# Mutating a nanobody against a DUF5625 domain-containing protein

The target was a DUF5625 domain-containing protein from Gammaproteobacteria.

Target sequence, possibly a single domain of the protein: MVILPMLIGGCAGKAPPAYGDGFPVVKPIDLVHSGATVEARFELPLRETGDPGPSTFLIGFRSGGPRKRPDLKPGDEDFLEEAELPLRVQLWKQNGGEETPVVLHELNRDLPAVWQGTRYQQAKSDVFPYRSAVGADSNSLVKAGKYDMSMAYMEYEVASAESKDLTPGKYRLKVTNLQDNPQIAHLSFELLVANYNVK

Starting nanobody, numbered sequentially rather than by an antibody scheme: QVQLQESGGGLVQPGGSLRLSCAASGSTFNLLRMGWYRQTPGNQRELVATISSDGRISYADSLKGRFTISRENAENTVYLQMNSLKPEDTAIYYCKYVVFDPRGIAVRYWGQGTQVTVSS

The predicted pose of the binder on its target:
């Protein structure tokens, strides 16, 4: 695929490869320019009798780079983990010609952190100004051919789609960057919709 | 839970040195990163230095060369060696540990802070 402008900017800005749609979702996302939008479509399959229903999954992004990440500047991780980086995240279940919004969850940042992530709450709006570093399930990403083994990834959760709010079927996701963030223009980002790496 | 113990702060003359330490007790499985931050009255905390679980070190540009971050792997202890101290280094210094919880979400722990005062 011809993604040429980022390659001209030297090694630090190497554009990620384009992957197809479908879960797990990995698609380029522009976190630098306000108004940039990415859409994704995926299907959650019907489970056989005795299997649990759809799994809780994260909606967020990852940044990949060469191992040891020589592309990082001082403060990059703190910015990605702590700063406001407001994203609009909208998820719909598609039912024939109609769409129903899916309830998303976010970490309650007003409470002390606890084990098991029990401090999640229903999102107050479709705008998510914060995110947390997270481990995505690399096995499912590798199986889908959406994980470059030569890269080191930093992965971040913006929102959580909880299994109790999910049913099998087709979904549409739209993520919009709401802020100019020139301080991270040297990094490459991909939208990430994936299972958690349960530990 | 992780509990952090900071030590090594105090009063020092300009040009002097201090070594801060921060030891973690409790469970620190899946440690991601450790770091030092500082804060003066009326200002936000600012980054001083970080060290990741894989050994990658990062410094604030203005402090590079005077401060050195290091860790003792077996003890989950992070150090900040501060040399050639100046009055503008006067601040409360905080350590921060970042670990993954069982769901794989980063959890941040802060120390209570240790005062460093550089004055003649």
């Amino acid at each position: 695929m011809v993604i040429l402008p980022m390659l001209i900017g030297g090694c630090a800005g190497k554009a990620p490869p384009a992957y197809g749609d479908g879960f797990p979702v990995v698609k380029p996302i522009d976190l630098v320019h306000s108004g940039a939008t990415v859409e994704a479509r995926f299907e959650l399959p019907l489970r056989e009798t005795g299997d649990p229903g759809p799994s809780t999954f994260l909606i967020g992004f990852r940044s990949g780079g060469p191992r040891k990440r020589p592309d990082l500047k001082p403060g990059d991780e703190d910015f990605l983990e702590e700063a406001e980086l407001p994203l609009r995240v909208q998820l719909w279940k598609q039912n024939g010609g109609e769409e129903t919004p899916v309830v998303l969850h976010e970490l309650n940042r007003d409470l002390p952190a606890v084990w098991q992530g029990t401090r999640y709450q229903q999102a107050k709006s479709d705008v998510f100004p914060y995110r947390s570093a997270v481990g995505a399930d690399s096995n499912s990403l590798v199986k889908a051919g959406k994980y470059d083994m030569s890269m080191a990834y930093m992965e971040y959760e913006v929102a959580s789609a909880e299994s109790k709010d999910l049913t099998p079927g087709k979904y549409r996701l739209k993520v919009t960057n709401l802020q100019d963030n020139p301080q991270i223009a040297h990094l490459s980002f991909e939208l990430l919709v994936a299972n958690y790496n349960v530990k | 839970q992780v509990q952090l113990q900071e030590s090594g702060g105090g009063l020092v003359q300009p040009g002097g040195s201090l070594r801060l330490s921060c030891a973690a007790s409790g469970s620190t499985f899946n440690l991601l990163r450790m770091g030092w931050y500082r804060q003066t009255p009326g200002n936000q905390r600012e980054l001083v230095a970080t060290i990741s679980s894989d050994g990658r070190i990062s410094y604030a540009d203005s402090l590079k060369g005077r401060f050195t971050i290091s860790r003792e792997n077996a003890e989950n202890t992070v150090y900040l060696q501060m040399n050639s101290l100046k009055p503008e280094d006067t601040a409360i210094y905080y350590c921060k540990y970042v670990v993954f919880d069982p769901r794989g979400i980063a959890v941040r722990y802060w120390g209570q802070g240790t005062q460093v005062t550089v004055s003649s």

All structures and outcomes here came from computation, and none was measured by experiment.

## Round 1: binder positions 33 and 56

With tyrosine in place of Arg33 and methionine in place of Arg56, predicted binding got worse. Arg33, in CDR1, had formed salt bridges with Glu77 and Glu81 on an acidic target helix, and Arg56, in CDR2, with Glu77. The variant could not be placed reliably, plausibly because neither neutral replacement could balance those charges.

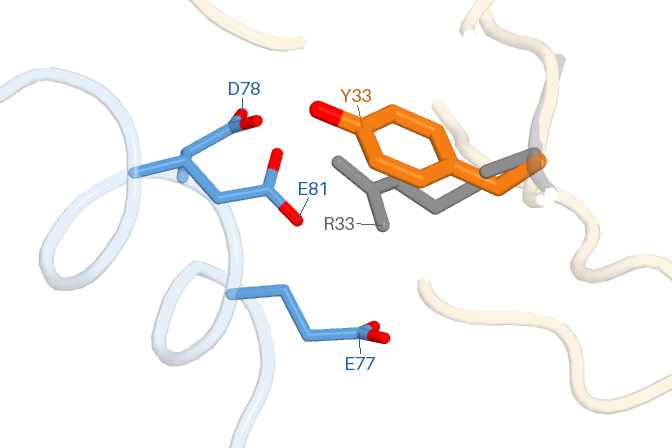
Tyrosine in place of Arg33, overlaid on the earlier pose near Glu77, Asp78 and Glu81, with the old side chain gray, the new one orange and target residues blue. The close-ups each come from a single predicted structure, whose polar contacts are dashed; some don't hold up in repeat predictions, and the text doesn't count them.

## Round 2: binder positions 104 and 109

Proline in place of Gly104 and histidine in place of Tyr109, both in CDR3, left the predicted hold on the target looser. Gly104 had shared a backbone hydrogen bond with target Gly135, while Tyr109 only grazed target Trp115. No dependable pose emerged. Proline lacks an amide hydrogen and restricts the backbone, so it may have disturbed that pairing.

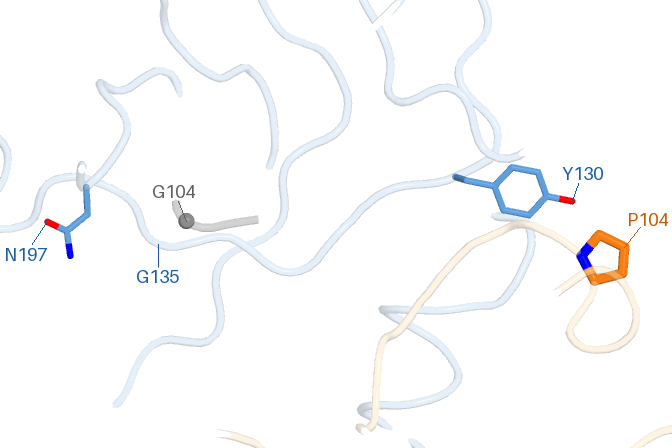
Proline in place of Gly104, overlaid on the earlier pose near target Tyr130, Gly135 and Asn197.

## Round 3: binder positions 59 and 106

Phenylalanine in place of Tyr59 and proline in place of Ala106 made a worse predicted binder. Tyr59 had merely brushed target Pro74, but Ala106 had packed against target Ala133 and paired with its backbone. The new pose was uncertain, although proline in a backbone-pairing position was again the likelier cause.

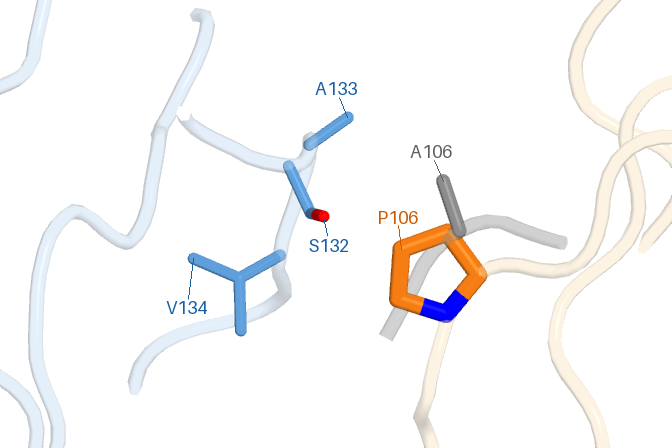
Proline in place of Ala106, overlaid on the earlier pose near target Ser132, Ala133 and Val134.

## Round 4: binder positions 104 and 109

Lysine in place of Gly104 and glutamate in place of Tyr109 were a probable impairment to modelled binding. Both introduced charge, one at the backbone link to target Gly135 and the other at a marginal contact with target Trp115. Without a trustworthy pose, the loss could not be traced to either.

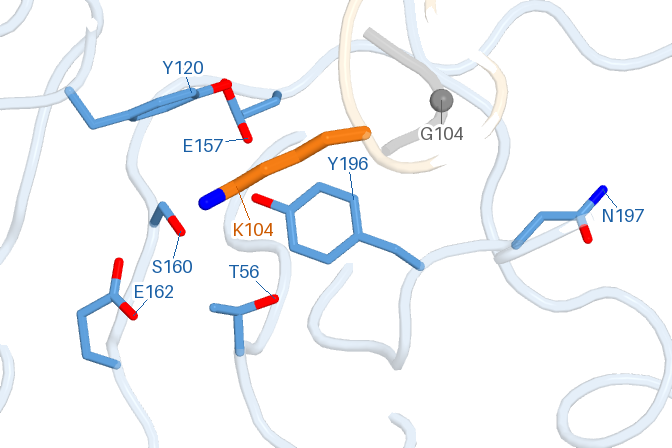
Lysine in place of Gly104, with target residues including Tyr120, Glu157, Glu162 and Asn197.

## Round 5: binder positions 99 and 103

When it came to proline in place of Val99 and tyrosine in place of Arg103, predicted binding weakened. Val99 had hardly reached target Trp115. Arg103 had packed against the target's Tyr120 and Tyr196, hydrogen-bonded to its Ser160 and formed a salt bridge with its Glu162. The variant had no well-defined pose, so either the loss of arginine or a proline-constrained CDR3 could have been responsible.

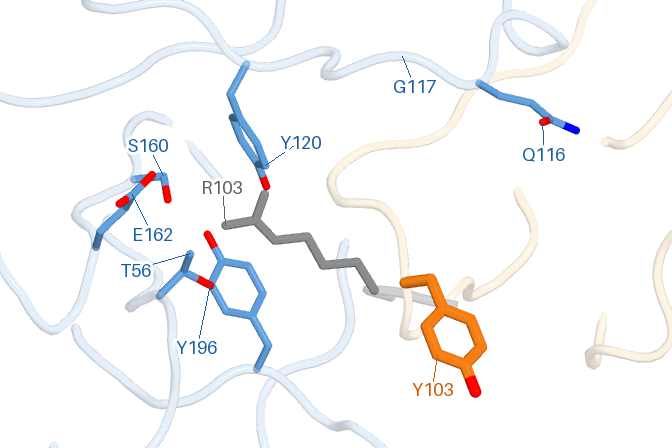
Tyrosine in place of Arg103, with target residues including Tyr120, Ser160, Glu162 and Tyr196.

## Round 6: binder positions 101 and 102

Serine in place of Asp101 and glycine in place of Pro102 left the predicted hold about as it was. Ser101 traded faint contacts around target Trp115 for one with Gln116. Gly102 gave up proline's packing on Trp115 and only skimmed target Val198 and Lys199, and binder Arg103 lost its hydrogen bond to Ser160. These contacts apparently mattered little, and the starting design remained the running best.

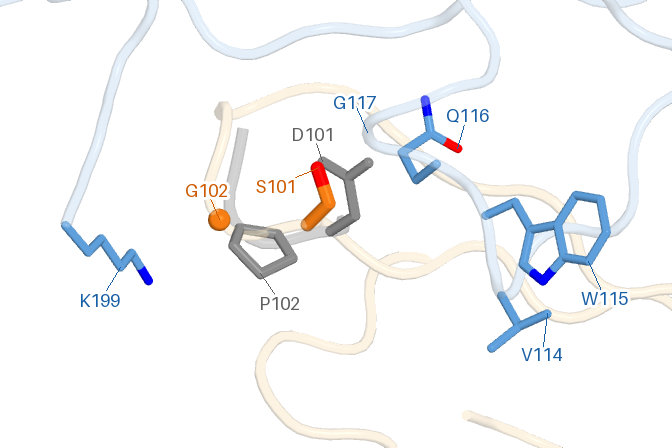
Glycine in place of Pro102 and serine in place of Asp101, with target Val114 to Gly117 and Lys199.

## Round 7: binder positions 99 and 104

Arginine in place of Val99 and serine in place of Gly104 brought essentially no change in predicted binding. Arg99 found no lasting partner. Ser104 kept the backbone bond to target Gly135, packed against Gly135 and Asn197, and hydrogen-bonded to the Asn197 backbone, so a side chain could fit here. The pose shifted, however, and the gains may have been offset by losses such as the salt bridge from binder Lys96 to target Asp78. Neither mutation was kept.

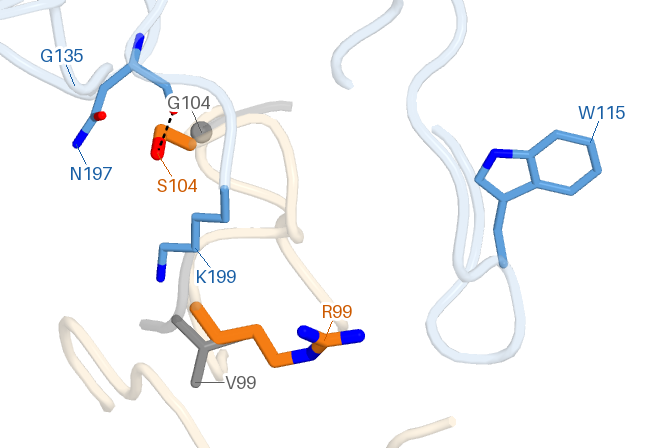
Serine in place of Gly104 and arginine in place of Val99, with target Trp115, Gly135, Asn197 and Lys199.

## Round 8: binder positions 59 and 103

Lysine in place of Tyr59 and tyrosine in place of Arg103 were a probable improvement in modelled binding, and both entered the running best. The contacts did not explain it. Lys59 grazed target Pro74 just as tyrosine had, Tyr103 exchanged all of arginine's interactions for a light touch on target Trp115, and binder Ile105 stopped packing on target Tyr196. Since round 5 had also included Tyr103, either Pro99 had hurt there or Lys59 helped here, or both.

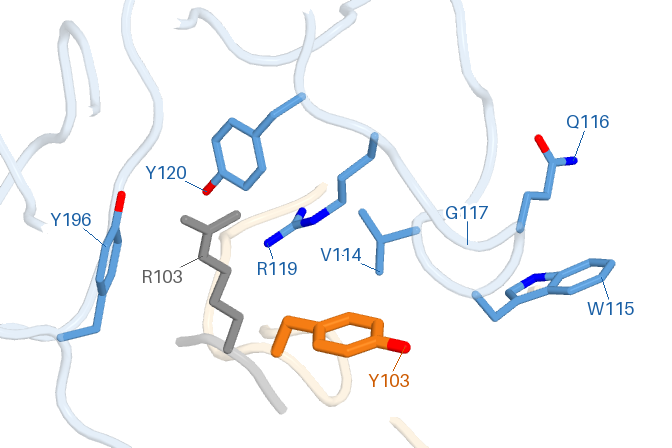
Tyrosine in place of Arg103, with target residues including Trp115, Arg119, Tyr120 and Tyr196.

## Round 9: binder positions 100 and 105

With leucine in place of Phe100 and methionine in place of Ile105, predicted binding got far worse. Both original CDR3 residues had packed against target Val134, and the variant could not be placed with confidence. The replacements were still hydrophobic, which suggested that shape mattered as well: a flat ring, a branched side chain or both may have been needed.

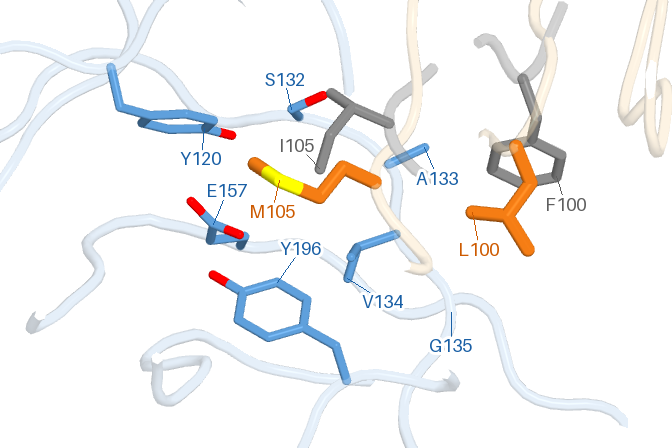
Methionine in place of Ile105 and leucine in place of Phe100, with target residues including Tyr120, Ala133, Val134 and Tyr196.

## Round 10: binder positions 103 and 104

Phenylalanine in place of Tyr103 and threonine in place of Gly104 left the predicted hold looser than that of the running best. In that design, Tyr103 only brushed target Trp115, and Gly104 lay loosely beside target Ala133 to Gly135. One mutation removed a hydroxyl and the other added branching next to the backbone, but such light contacts and an unreliable new pose offered no explanation.

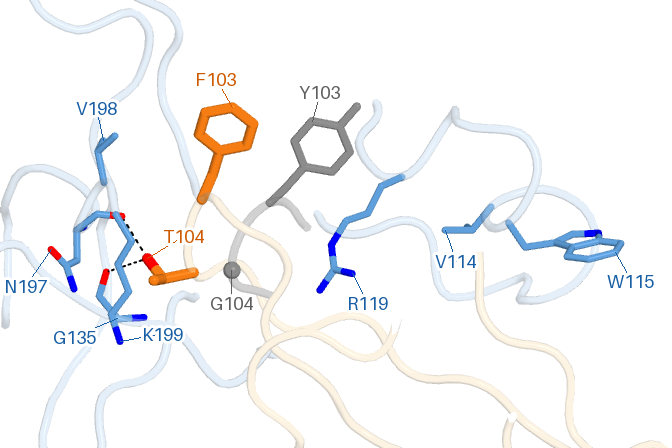
Threonine in place of Gly104 and phenylalanine in place of Tyr103, with target residues including Trp115, Gly135 and Asn197.

## Round 11: binder positions 58 and 104

Aspartate in place of Ser58 and leucine in place of Gly104 made a far better predicted binder, and both were carried forward. Ser58 had scarcely met target Pro74, whereas Asp58 packed against Pro74 and Gly75 and hydrogen-bonded to the Gly75 backbone. Leu104 restored the backbone bond to target Gly135 and packed against Gly135, Asn197 and Lys199, covering surface that glycine could not reach.

Elsewhere, binder Arg56 gained packing on target Leu72 and binder Phe100 on target Ala133, while the Lys96 salt bridge to Asp78 was among the losses. Fuller contact through both CDR2 and CDR3 probably outweighed these, though neither mutation was tested alone.

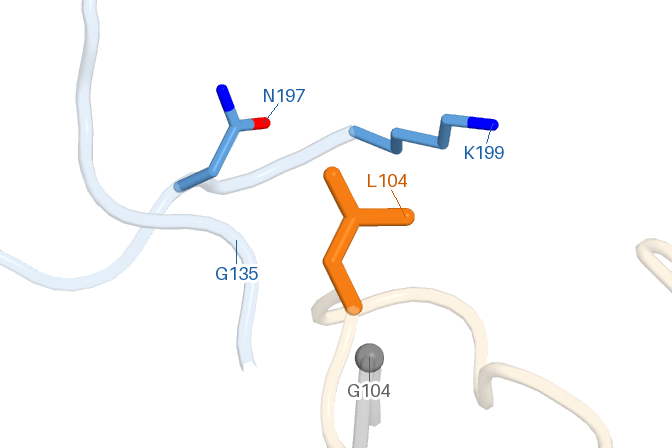
Leucine in place of Gly104, with target Gly135, Asn197 and Lys199.

## Round 12: binder positions 98 and 107

Histidine in place of Val98 and alanine in place of Val107 were a probable large impairment to modelled binding. Val98 had had no regular partner, and His98 gained a hydrogen bond to target Glu81. Ala107, like valine, only grazed target Arg119, and now Val114 too. But the pose moved, binder Asp58 lost its Pro74 packing and Gly75 bond, and binder Leu47 left target Asp78. The new hydrogen bond apparently did not repay that disruption.

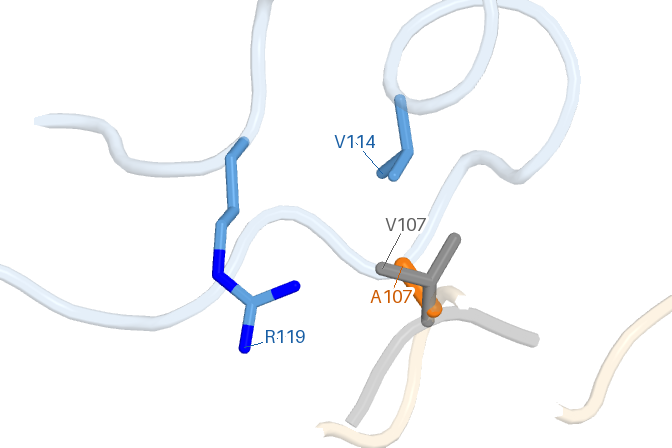
Alanine in place of Val107, with target Val114 and Arg119.

## Round 13: binder positions 56 and 96

When it came to methionine in place of Arg56 and valine in place of Lys96, predicted binding fell sharply. Arg56 had packed on target Leu72 and paired with Glu77, while Lys96 had paired with target Glu82. No credible pose remained. As in round 1, two positive charges facing the acidic helix were removed together, strengthening the inference that this helix needed basic partners.

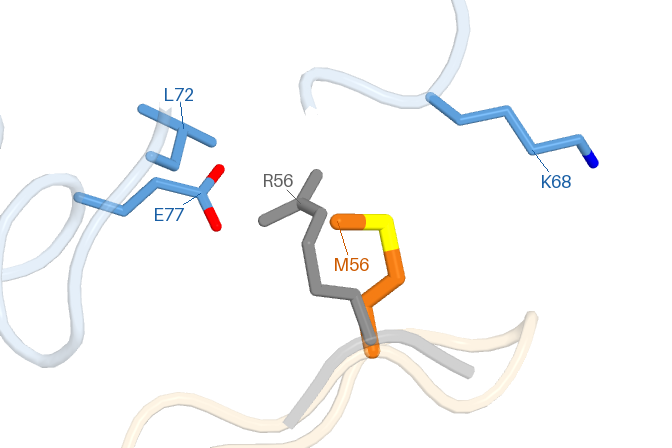
Methionine in place of Arg56, overlaid on the earlier pose near target Lys68, Leu72 and Glu77.

## Round 14: binder positions 102 and 103

Tyrosine in place of Pro102 and lysine in place of Tyr103 loosened the predicted hold. Position 102 barely reached target Lys199 with either residue. In the running best, Tyr103 had come to pack on target Val198, whereas Lys103 only skimmed Asn197. Binder Ala106 also lost a backbone hydrogen bond to target Arg119. Giving up ring packing without gaining a salt bridge may have contributed.

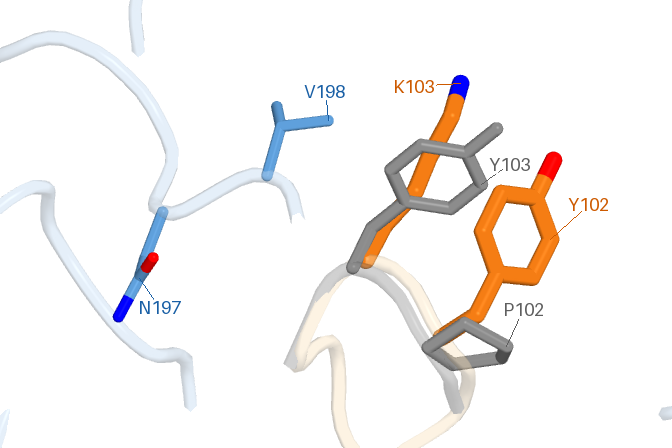
Lysine in place of Tyr103 and tyrosine in place of Pro102, with target Asn197 and Val198.

## Round 15: binder positions 103 and 105

Phenylalanine in place of both Tyr103 and Ile105 made a far worse predicted binder. Tyr103 had rested on target Val198, and Ile105 against the target's Leu107, Tyr120 and Tyr196. The pose was unresolved. A ring may have fitted isoleucine's site poorly, echoing the shape argument of round 9, but Phe103 had also featured in the decline of round 10.

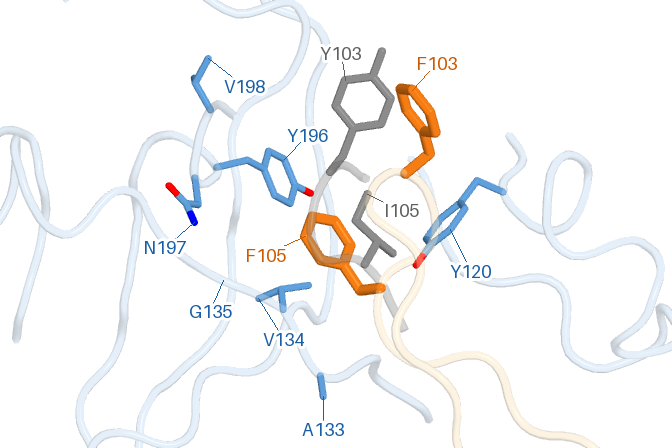
Phenylalanine in place of Ile105 and Tyr103, with target residues including Tyr120, Val134, Tyr196 and Val198.

## Round 16: binder positions 105 and 108

Glutamine in place of Ile105 and glutamate in place of Arg108 probably impaired modelled binding by a wide margin. Glutamine put a polar amide where isoleucine had made hydrophobic contacts. Arg108 had formed a salt bridge with target Glu82 while lying against the like-charged target Arg109. Reversing its charge might have eased that repulsion, but would have set acid against acid at Glu82. With no secure pose, both explanations stayed tentative.

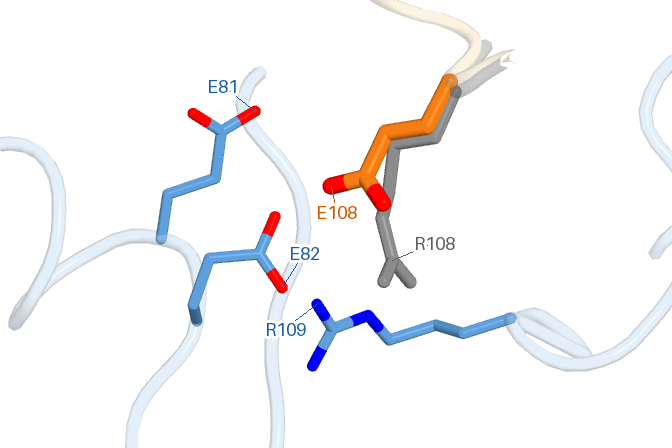
Glutamate in place of Arg108, overlaid on the earlier pose near target Glu81, Glu82 and Arg109.

## Round 17: binder positions 58 and 107

With leucine in place of Asp58 and isoleucine in place of Val107, predicted binding got better, and both joined the running best. Leu58 gave up the contacts with target Gly75 but packed against Leu72 and Pro74, a nonpolar surface suited to it. Ile107, one carbon larger than valine, packed on target Ala113 where valine had only brushed Arg119.

Binder Arg33 also gained a salt bridge to target Asp78, while Phe100 and Leu104 lost their packing on target Ala133 and Gly135, respectively. Better hydrophobic fit was a plausible reason for the gain, although the two mutations could not be separated.

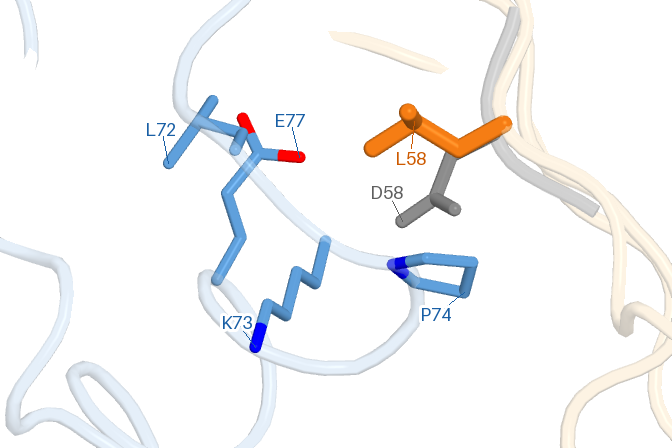
Leucine in place of Asp58, with the earlier binder overlaid on the variant's pose near target Leu72, Lys73, Pro74 and Glu77.

## Round 18: binder positions 106 and 107

Histidine in place of Ala106 and leucine in place of Ile107 left the predicted hold far looser than that of the running best. His106 kept the backbone bond and packing with target Ala133, and Leu107 still packed on target Ala113. The losses lay elsewhere, between binder Arg33 and target Asp78, Phe100 and Val134, and the backbones of Leu104 and Gly135. Extra bulk or altered branching may have nudged CDR3 away from its neighbouring contacts.

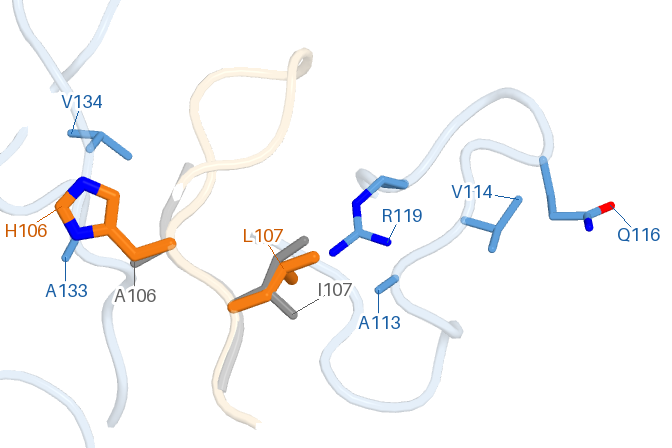
Histidine in place of Ala106 and leucine in place of Ile107, with target residues including Ala113, Val114, Ala133 and Val134.

## What the target wanted from a binder

The best design overall came from round 17. It carried leucine in place of Ser58, lysine in place of Tyr59, tyrosine in place of Arg103, leucine in place of Gly104 and isoleucine in place of Val107. Its interface was modelled with confidence, and its predicted binding was far better than at the start.

Final sequence: QVQLQESGGGLVQPGGSLRLSCAASGSTFNLLRMGWYRQTPGNQRELVATISSDGRILKADSLKGRFTISRENAENTVYLQMNSLKPEDTAIYYCKYVVFDPYLIAIRYWGQGTQVTVSS

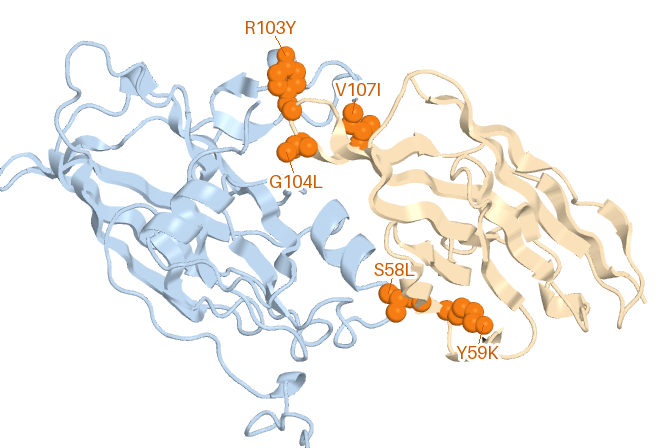
The final complex, with the target pale blue, the binder pale orange and side chains that differ from the start shown as orange spheres.

The predictions favored basic side chains facing the target's acidic helix. Binder Arg33 paired with Glu77, Asp78 and Glu81, Arg56 with Glu77, Lys96 with Asp78 and Glu82, and Arg108 with Glu82. Framework Tyr37 added a hydrogen bond to Asp78. Nearby, they favored nonpolar cover for the target's loop, with binder Leu58 on Leu72 and Pro74, and Leu47 on Pro74.

In CDR3, they favored backbone pairing from binder Leu104 to target Gly135 and from a small Ala106 to target Ala133. Around those bonds lay hydrophobic side chains: Phe100 on target Val134, Leu104 on Asn197, Ile105 on Tyr120 and Ile107 on Ala113.

Because mutations always came in pairs, the cautions applied to combinations. The predictions disfavored removing or reversing the positive charges facing the helix, introducing proline at binder positions 99, 104 or 106, enlarging Ala106, and reshaping Phe100, Ile105 or Ile107, even with another hydrophobic residue.